Student: The target is an HTH tetR-type domain-containing protein from Bacillales, with this sequence: MKPDLRVVKTKRALHEALVELLKNHSLEQVTISALCRVANVNRGTFYLHYARVEDVFEEYFQEITADLAKSYEEPYRHVKLLNPRELEPSTIRIFHHVQTYVDFYRIVFSKNVPLAYYYMLFDEVRKLLLRDTAAHKQDEIDHELFCSYQANAIVGMIIHWAEHDFAATPDEMNEQLAHILRLDSGRRV

The starting design is a 64-residue minibinder: HELTPEQRSALRQIILAAEAMASHVRMLRRRSGGGPLSPEEERVLAKTFSENARVFAALMKKLQ

How does it sit on the target?

Tutor: Every structure here is a computed model, and every binding outcome is predicted from those models rather than measured. The binder lays two helices against a mostly helical surface. Of the residues we discuss, those numbered above 100 are the target's, and the rest are the binder's.

On the first helix, Ala20 and Ser23 lie close to the target, His24 hydrogen-bonds to Tyr118 and Asn152, and Met27 rests among Phe109, Tyr118 and Ile159. Arg26 and Arg30 form salt bridges with Glu163. On the second helix, Val44 meets Tyr119, Thr48 meets Asn152, and Val55 sits in a hydrophobic patch of Ile141, Leu145, Phe146 and Tyr149.

Student: What happens in the first trial, His24Trp with Val44Ile?

Tutor: The pair is predicted to bind far worse, so the starting design stays. His24 fits against Val155, Gly156 and Ile159 while hydrogen-bonding to target side chains and backbone. Tryptophan may be too large there, but the variant cannot be placed reliably on the target, and enlarging Val44 beside Tyr119 could also contribute.

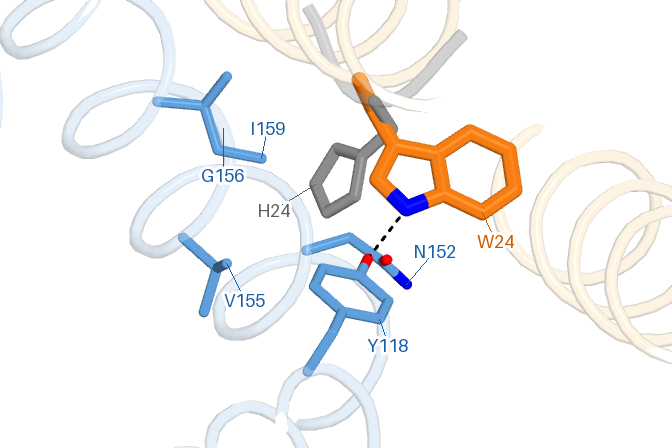
His24Trp beside target Tyr118, Asn152 and Gly156, with the old side chain gray, the new one orange and target residues blue. Dashes in these pictures mark polar contacts in a single prediction; the text goes by what most predictions agree on, which may be fewer bonds.

Student: What about Met27Phe with Thr48Met?

Tutor: The modelled interaction gets much stronger, and both substitutions are carried forward. Phe27 keeps methionine's hydrophobic neighbors and also reaches Leu115, while Met48 lies against Asn152 as threonine does. Nearby, binder Leu28 now touches Leu115, and Glu51 gains a hydrogen bond to Asn152. Larger nonpolar side chains may fill the interface better, though this trial alone cannot divide the credit.

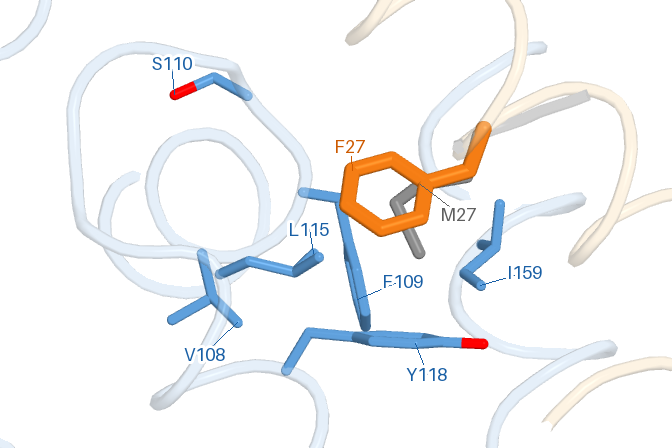
Met27Phe among target Phe109, Leu115, Tyr118 and Ile159.

Student: And Ala17Leu with Phe27Leu?

Tutor: That is far inferior by the score to the best design so far, and is dropped. No dependable binding arrangement emerges, so the new contacts are unknown. Leucine might crowd Tyr149 where Ala17 fits, or its branched shape might suit the hollow around Phe27 poorly.

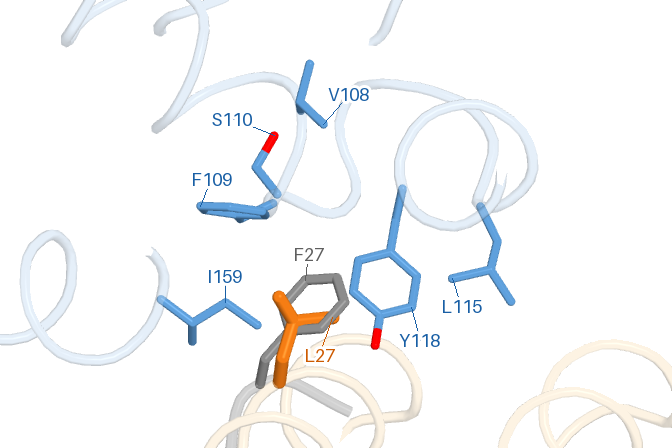
Phe27Leu with target Phe109, Leu115, Tyr118 and Ile159.

Student: How do Arg26Gln and Phe27Tyr fare?

Tutor: They are predicted to be tolerated, with no gain, so neither is kept. Tyr27 touches the same residues as phenylalanine, suggesting room for a hydroxyl. Neutral Gln26 gives up the salt bridge and only grazes Glu163, perhaps at little cost because Arg30 still pairs with that glutamate.

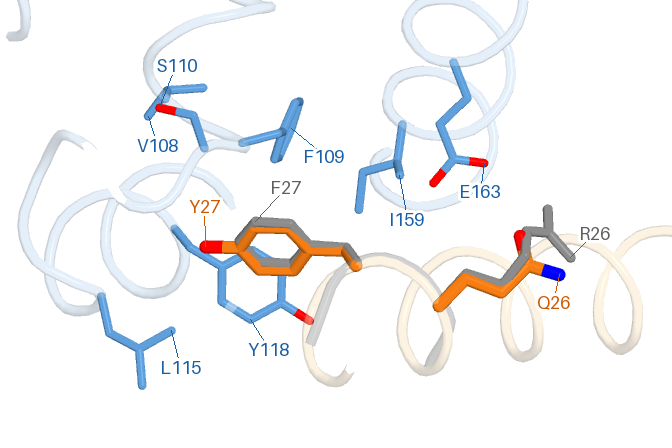
Phe27Tyr and Arg26Gln with target Phe109, Tyr118, Ile159 and Glu163.

Student: What does Phe56Asp do on its own?

Tutor: It is predicted to bind better and joins the best design so far. Phe56 leans on Tyr149, whereas aspartate hardly reaches it. Meanwhile binder Gln13 trades a hydrogen bond to the backbone of Arg182 for one from its own backbone to Tyr149. Removing the bulky ring may let that tyrosine settle against the first helix, but that is an inference.

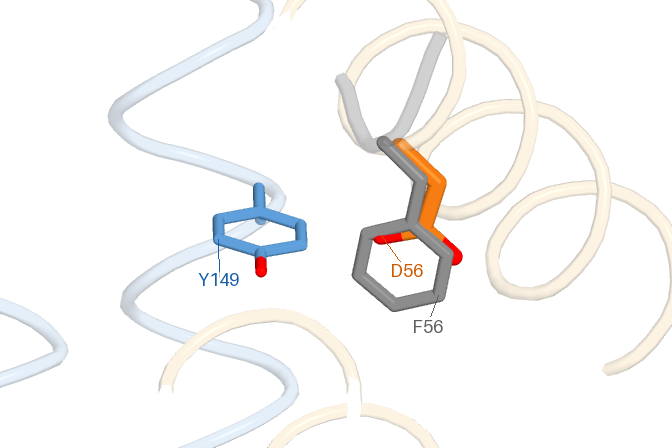
Phe56Asp beside target Tyr149.

Student: What comes of Gln13Phe with Val55Trp?

Tutor: The calculation strongly disfavors them, and they are discarded. Phe13 touches Tyr149, Ile180 and Leu183, but the backbone hydrogen bond to Tyr149 disappears. Trp55 loses valine's contact with Leu145, while binder Arg12 and Ala58 part from His179 and Ile141, respectively. The large rings may prop the surfaces apart, with either or both responsible.

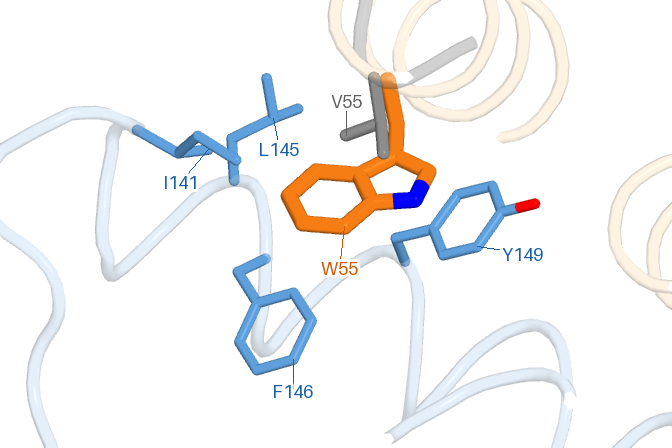
Val55Trp with target Ile141, Leu145, Phe146 and Tyr149.

Student: And Asp56Val?

Tutor: The modelled interaction gets weaker, so Asp56 stays. Aspartate's faint touch on Tyr149 gives way to no consistent target contact, which hardly explains the loss. Since valine is also smaller than phenylalanine, removing bulk is probably not the whole story, and this position may prefer a polar or charged group.

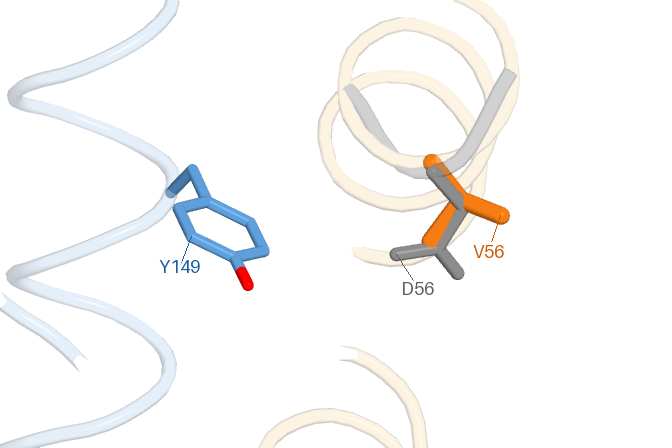
Asp56Val beside target Tyr149.

Student: How does Ala58Met compare?

Tutor: It is predicted to bind about equally well and is not adopted. Alanine touches Ile141, while the longer methionine reaches Phe146 instead, and binder Val55 also loses touch with Ile141. This looks like an even exchange of hydrophobic contacts.

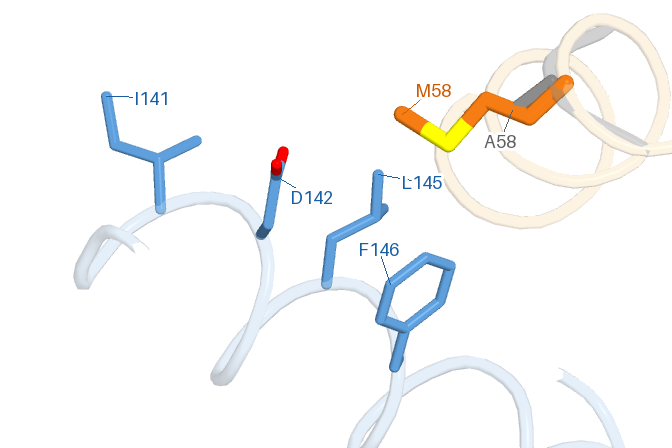
Ala58Met near target Ile141, Leu145 and Phe146.

Student: What about Ser23Ala?

Tutor: The calculation has no real preference, and serine remains. Alanine still lies against Gly156, Ile159 and His160, but lacks the hydroxyl that bonds to the Gly156 backbone. That bond may be worth little, or a new one from binder Arg26 to His160 may compensate.

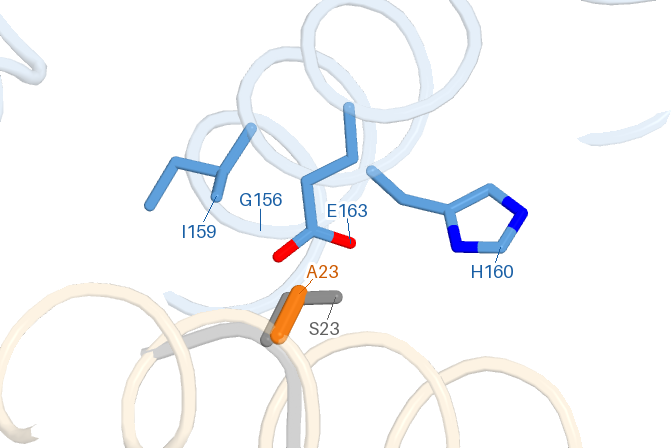
Ser23Ala beside target Gly156, Ile159 and His160.

Student: What follows from Ala20Ile with Val55Asp?

Tutor: The combination is predicted to be severely damaging and is rejected. Ile20 keeps Ala153 but loses Gly156, and Asp55 disengages from valine's hydrophobic patch. The whole binder shifts, with Gln13 and Ala17 leaving Tyr149 as Val44 and Met48 meet Tyr118. Burying a charge is costly, as is forcing a branched side chain into a tight space, so either substitution could be the cause.

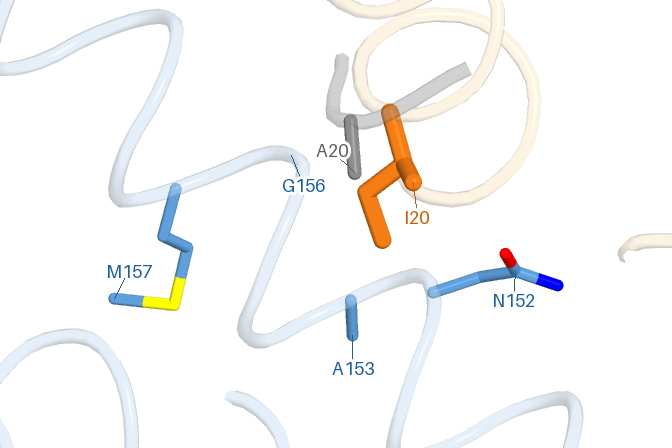
Ala20Ile with target Asn152, Ala153, Gly156 and Met157.

Student: And Lys47Tyr with Leu59Tyr?

Tutor: This variant is inferior by the score, so neither is retained. Position 47 has no lasting target contact with either side chain. Tyr59 rests against Tyr149, which leucine only brushes, but Val55 loses Phe146, Ser23 loses His160, and Glu51 moves its hydrogen bond from Asn152 to Ser148. The added aromatic contact may come at the expense of the existing fit.

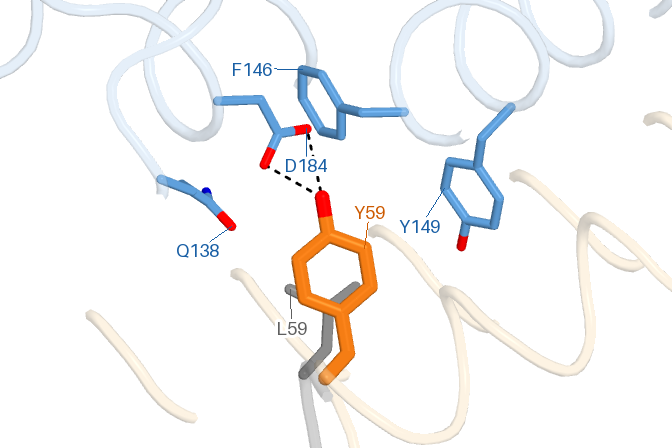
Leu59Tyr near target Gln138, Phe146, Tyr149 and Asp184.

Student: What does Ala17Ser do?

Tutor: Predicted binding is essentially unchanged, and Ala17 stays. Both side chains lie against Tyr149. Serine is only a little larger, so it probably fits the same space without its hydroxyl adding anything useful.

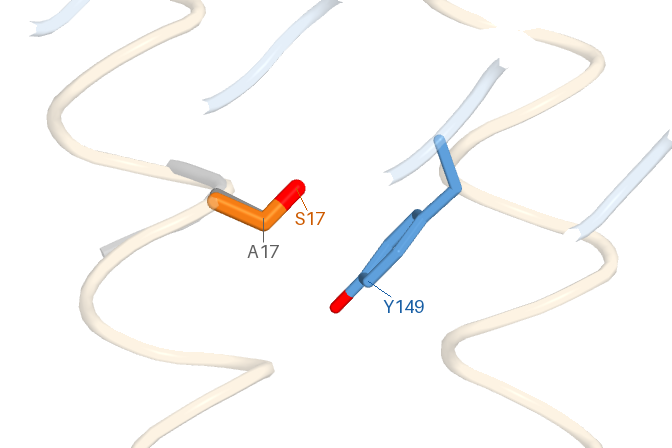
Ala17Ser beside target Tyr149.

Student: What if Phe27Met restores the starting residue?

Tutor: It is about level by the score, so the best design so far keeps phenylalanine. Methionine loses Leu115 but holds Phe109, Tyr118 and Ile159, so an aromatic ring seems optional. This suggests that Thr48Met supplies much of the earlier paired gain, although the comparison now includes Asp56.

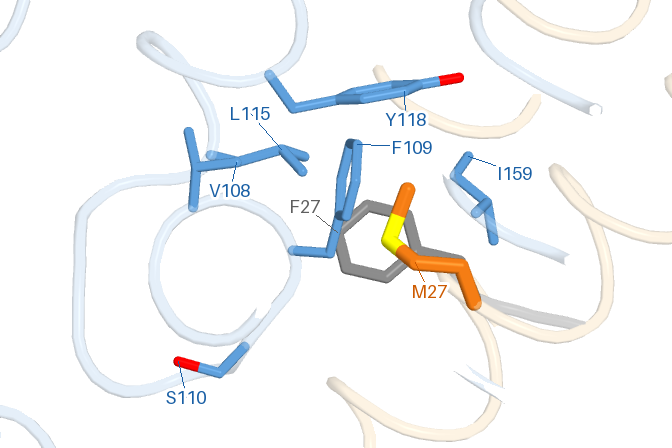
Phe27Met among target Phe109, Leu115, Tyr118 and Ile159.

Student: How about Ala20His with Ser23His?

Tutor: They are predicted to bind worse and are left out. His20 keeps Ala153, loses Gly156 and extends to Met157 and Ile180. His23 keeps serine's neighbors but not its bond to the Gly156 backbone. Glycine lets another helix approach closely, and rings may hinder that approach, though their separate effects are unknown.

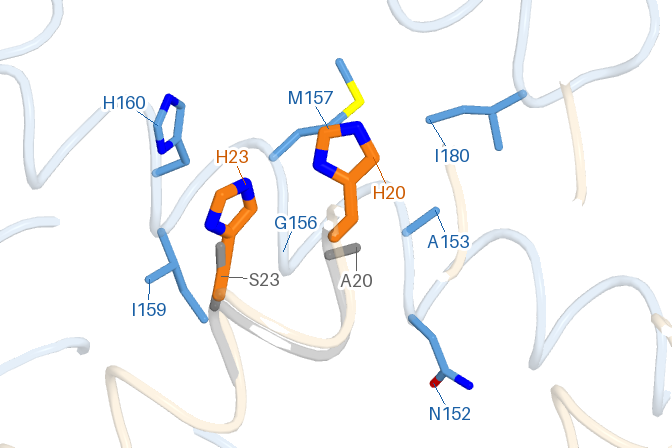
Ser23His and Ala20His with target Ala153, Gly156, Met157, His160 and Ile180.

Student: What is the result of Leu16Ser?

Tutor: It is predicted to be tolerated, without earning a place. Leucine spans Gln176, His179 and Ile180, whereas serine reaches only Ile180. Binder Arg12 gains contact with Ile180 and a hydrogen bond to the His179 backbone, which may offset the lost nonpolar surface.

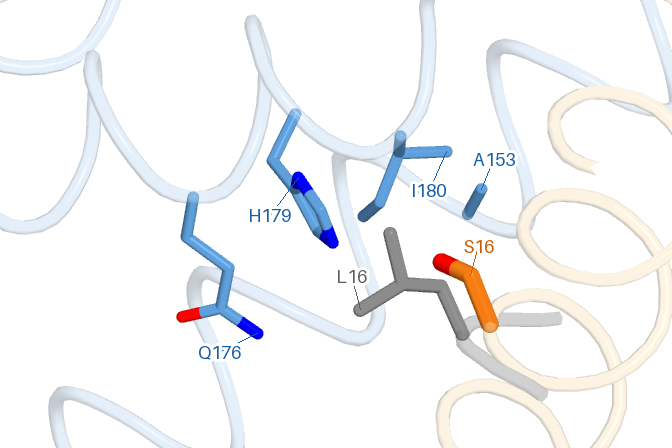
Leu16Ser near target Gln176, His179 and Ile180.

Student: And Met48Leu?

Tutor: The modelled interaction is about as strong as before, and Met48 stays. In the best design so far, methionine touches Phe122 as well as Asn152, and leucine reaches both too. A nonpolar side chain of roughly this size seems to be enough, with no special need for sulfur.

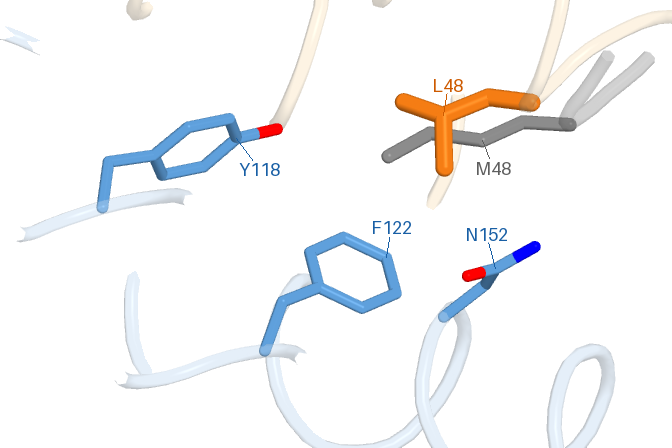
Met48Leu with target Tyr118, Phe122 and Asn152.

Student: How does Arg54Lys fare?

Tutor: It is neither favored nor disfavored by the calculation, so arginine remains. Both residues lie along Leu145, probably through the hydrocarbon stretch of the side chain, and both carry a positive charge.

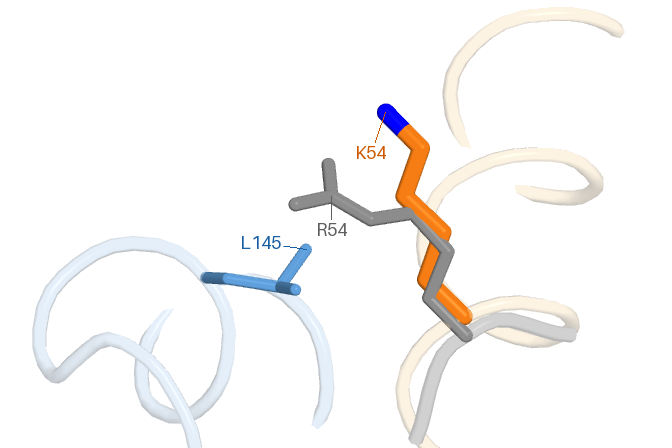
Arg54Lys beside target Leu145.

Student: What about Ser23Asn?

Tutor: It is predicted to bind much the same and is not taken up. Asparagine preserves serine's hydrogen bond to the Gly156 backbone and its contacts with Ile159 and His160, so a modestly larger polar group appears to fit. Elsewhere, binder Leu59 gains contact with Tyr149 and Glu51 loses its bond to Asn152.

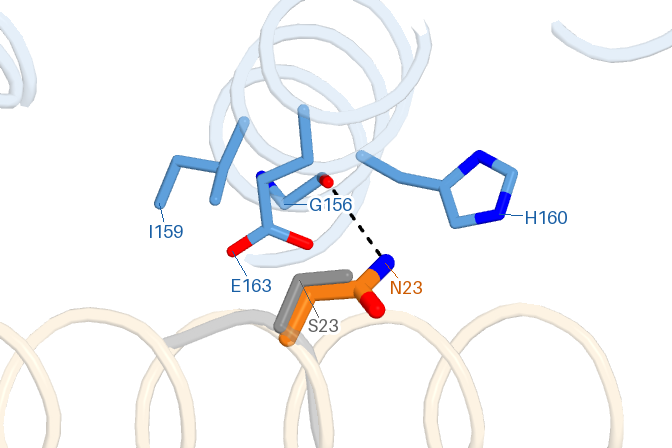
Ser23Asn beside target Gly156, Ile159 and His160.

Student: Which design is best overall?

Tutor: The one carrying Met27Phe, Thr48Met and Phe56Asp. It is predicted to bind far better than the start, and its interface is modelled with confidence. Its sequence is: HELTPEQRSALRQIILAAEAMASHVRFLRRRSGGGPLSPEEERVLAKMFSENARVDAALMKKLQ

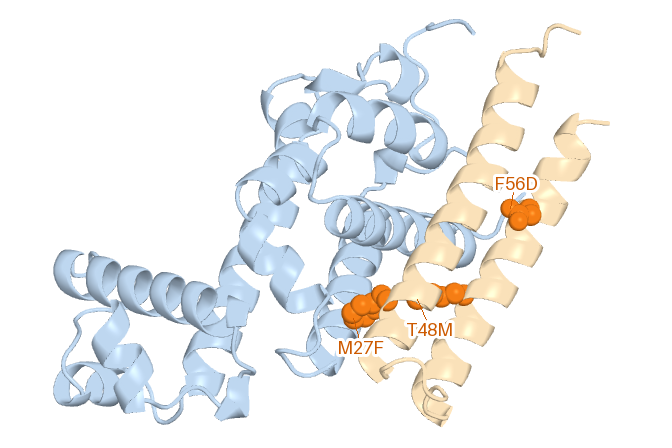
The whole final complex, with the target pale blue, the binder pale orange, and the Met27Phe, Thr48Met and Phe56Asp side chains as orange spheres.

Student: So what does this target want from a binder?

Tutor: The predictions favor well-fitted nonpolar side chains at the heart of the interface: methionine or leucine at binder position 48, against Phe122 and Asn152, and phenylalanine, methionine or apparently tyrosine at 27, among Phe109, Tyr118 and Ile159. At 56 they favor aspartate over phenylalanine or valine, despite its scant contact.

The favored design also keeps the hydrogen-bonding His24, compact Val55 in its hydrophobic patch, small residues at 17 and 20, and arginine facing Glu163. Positions 16, 23, 26, 54 and 58 show some latitude, with serine, alanine or asparagine all acceptable at 23.

The predictions argue against added bulk at 13, 17, 20, 24 or 59, and against tryptophan or a negative charge at 55. Those warnings all come from paired substitutions, so each marks a likely risk whose individual cost is unknown.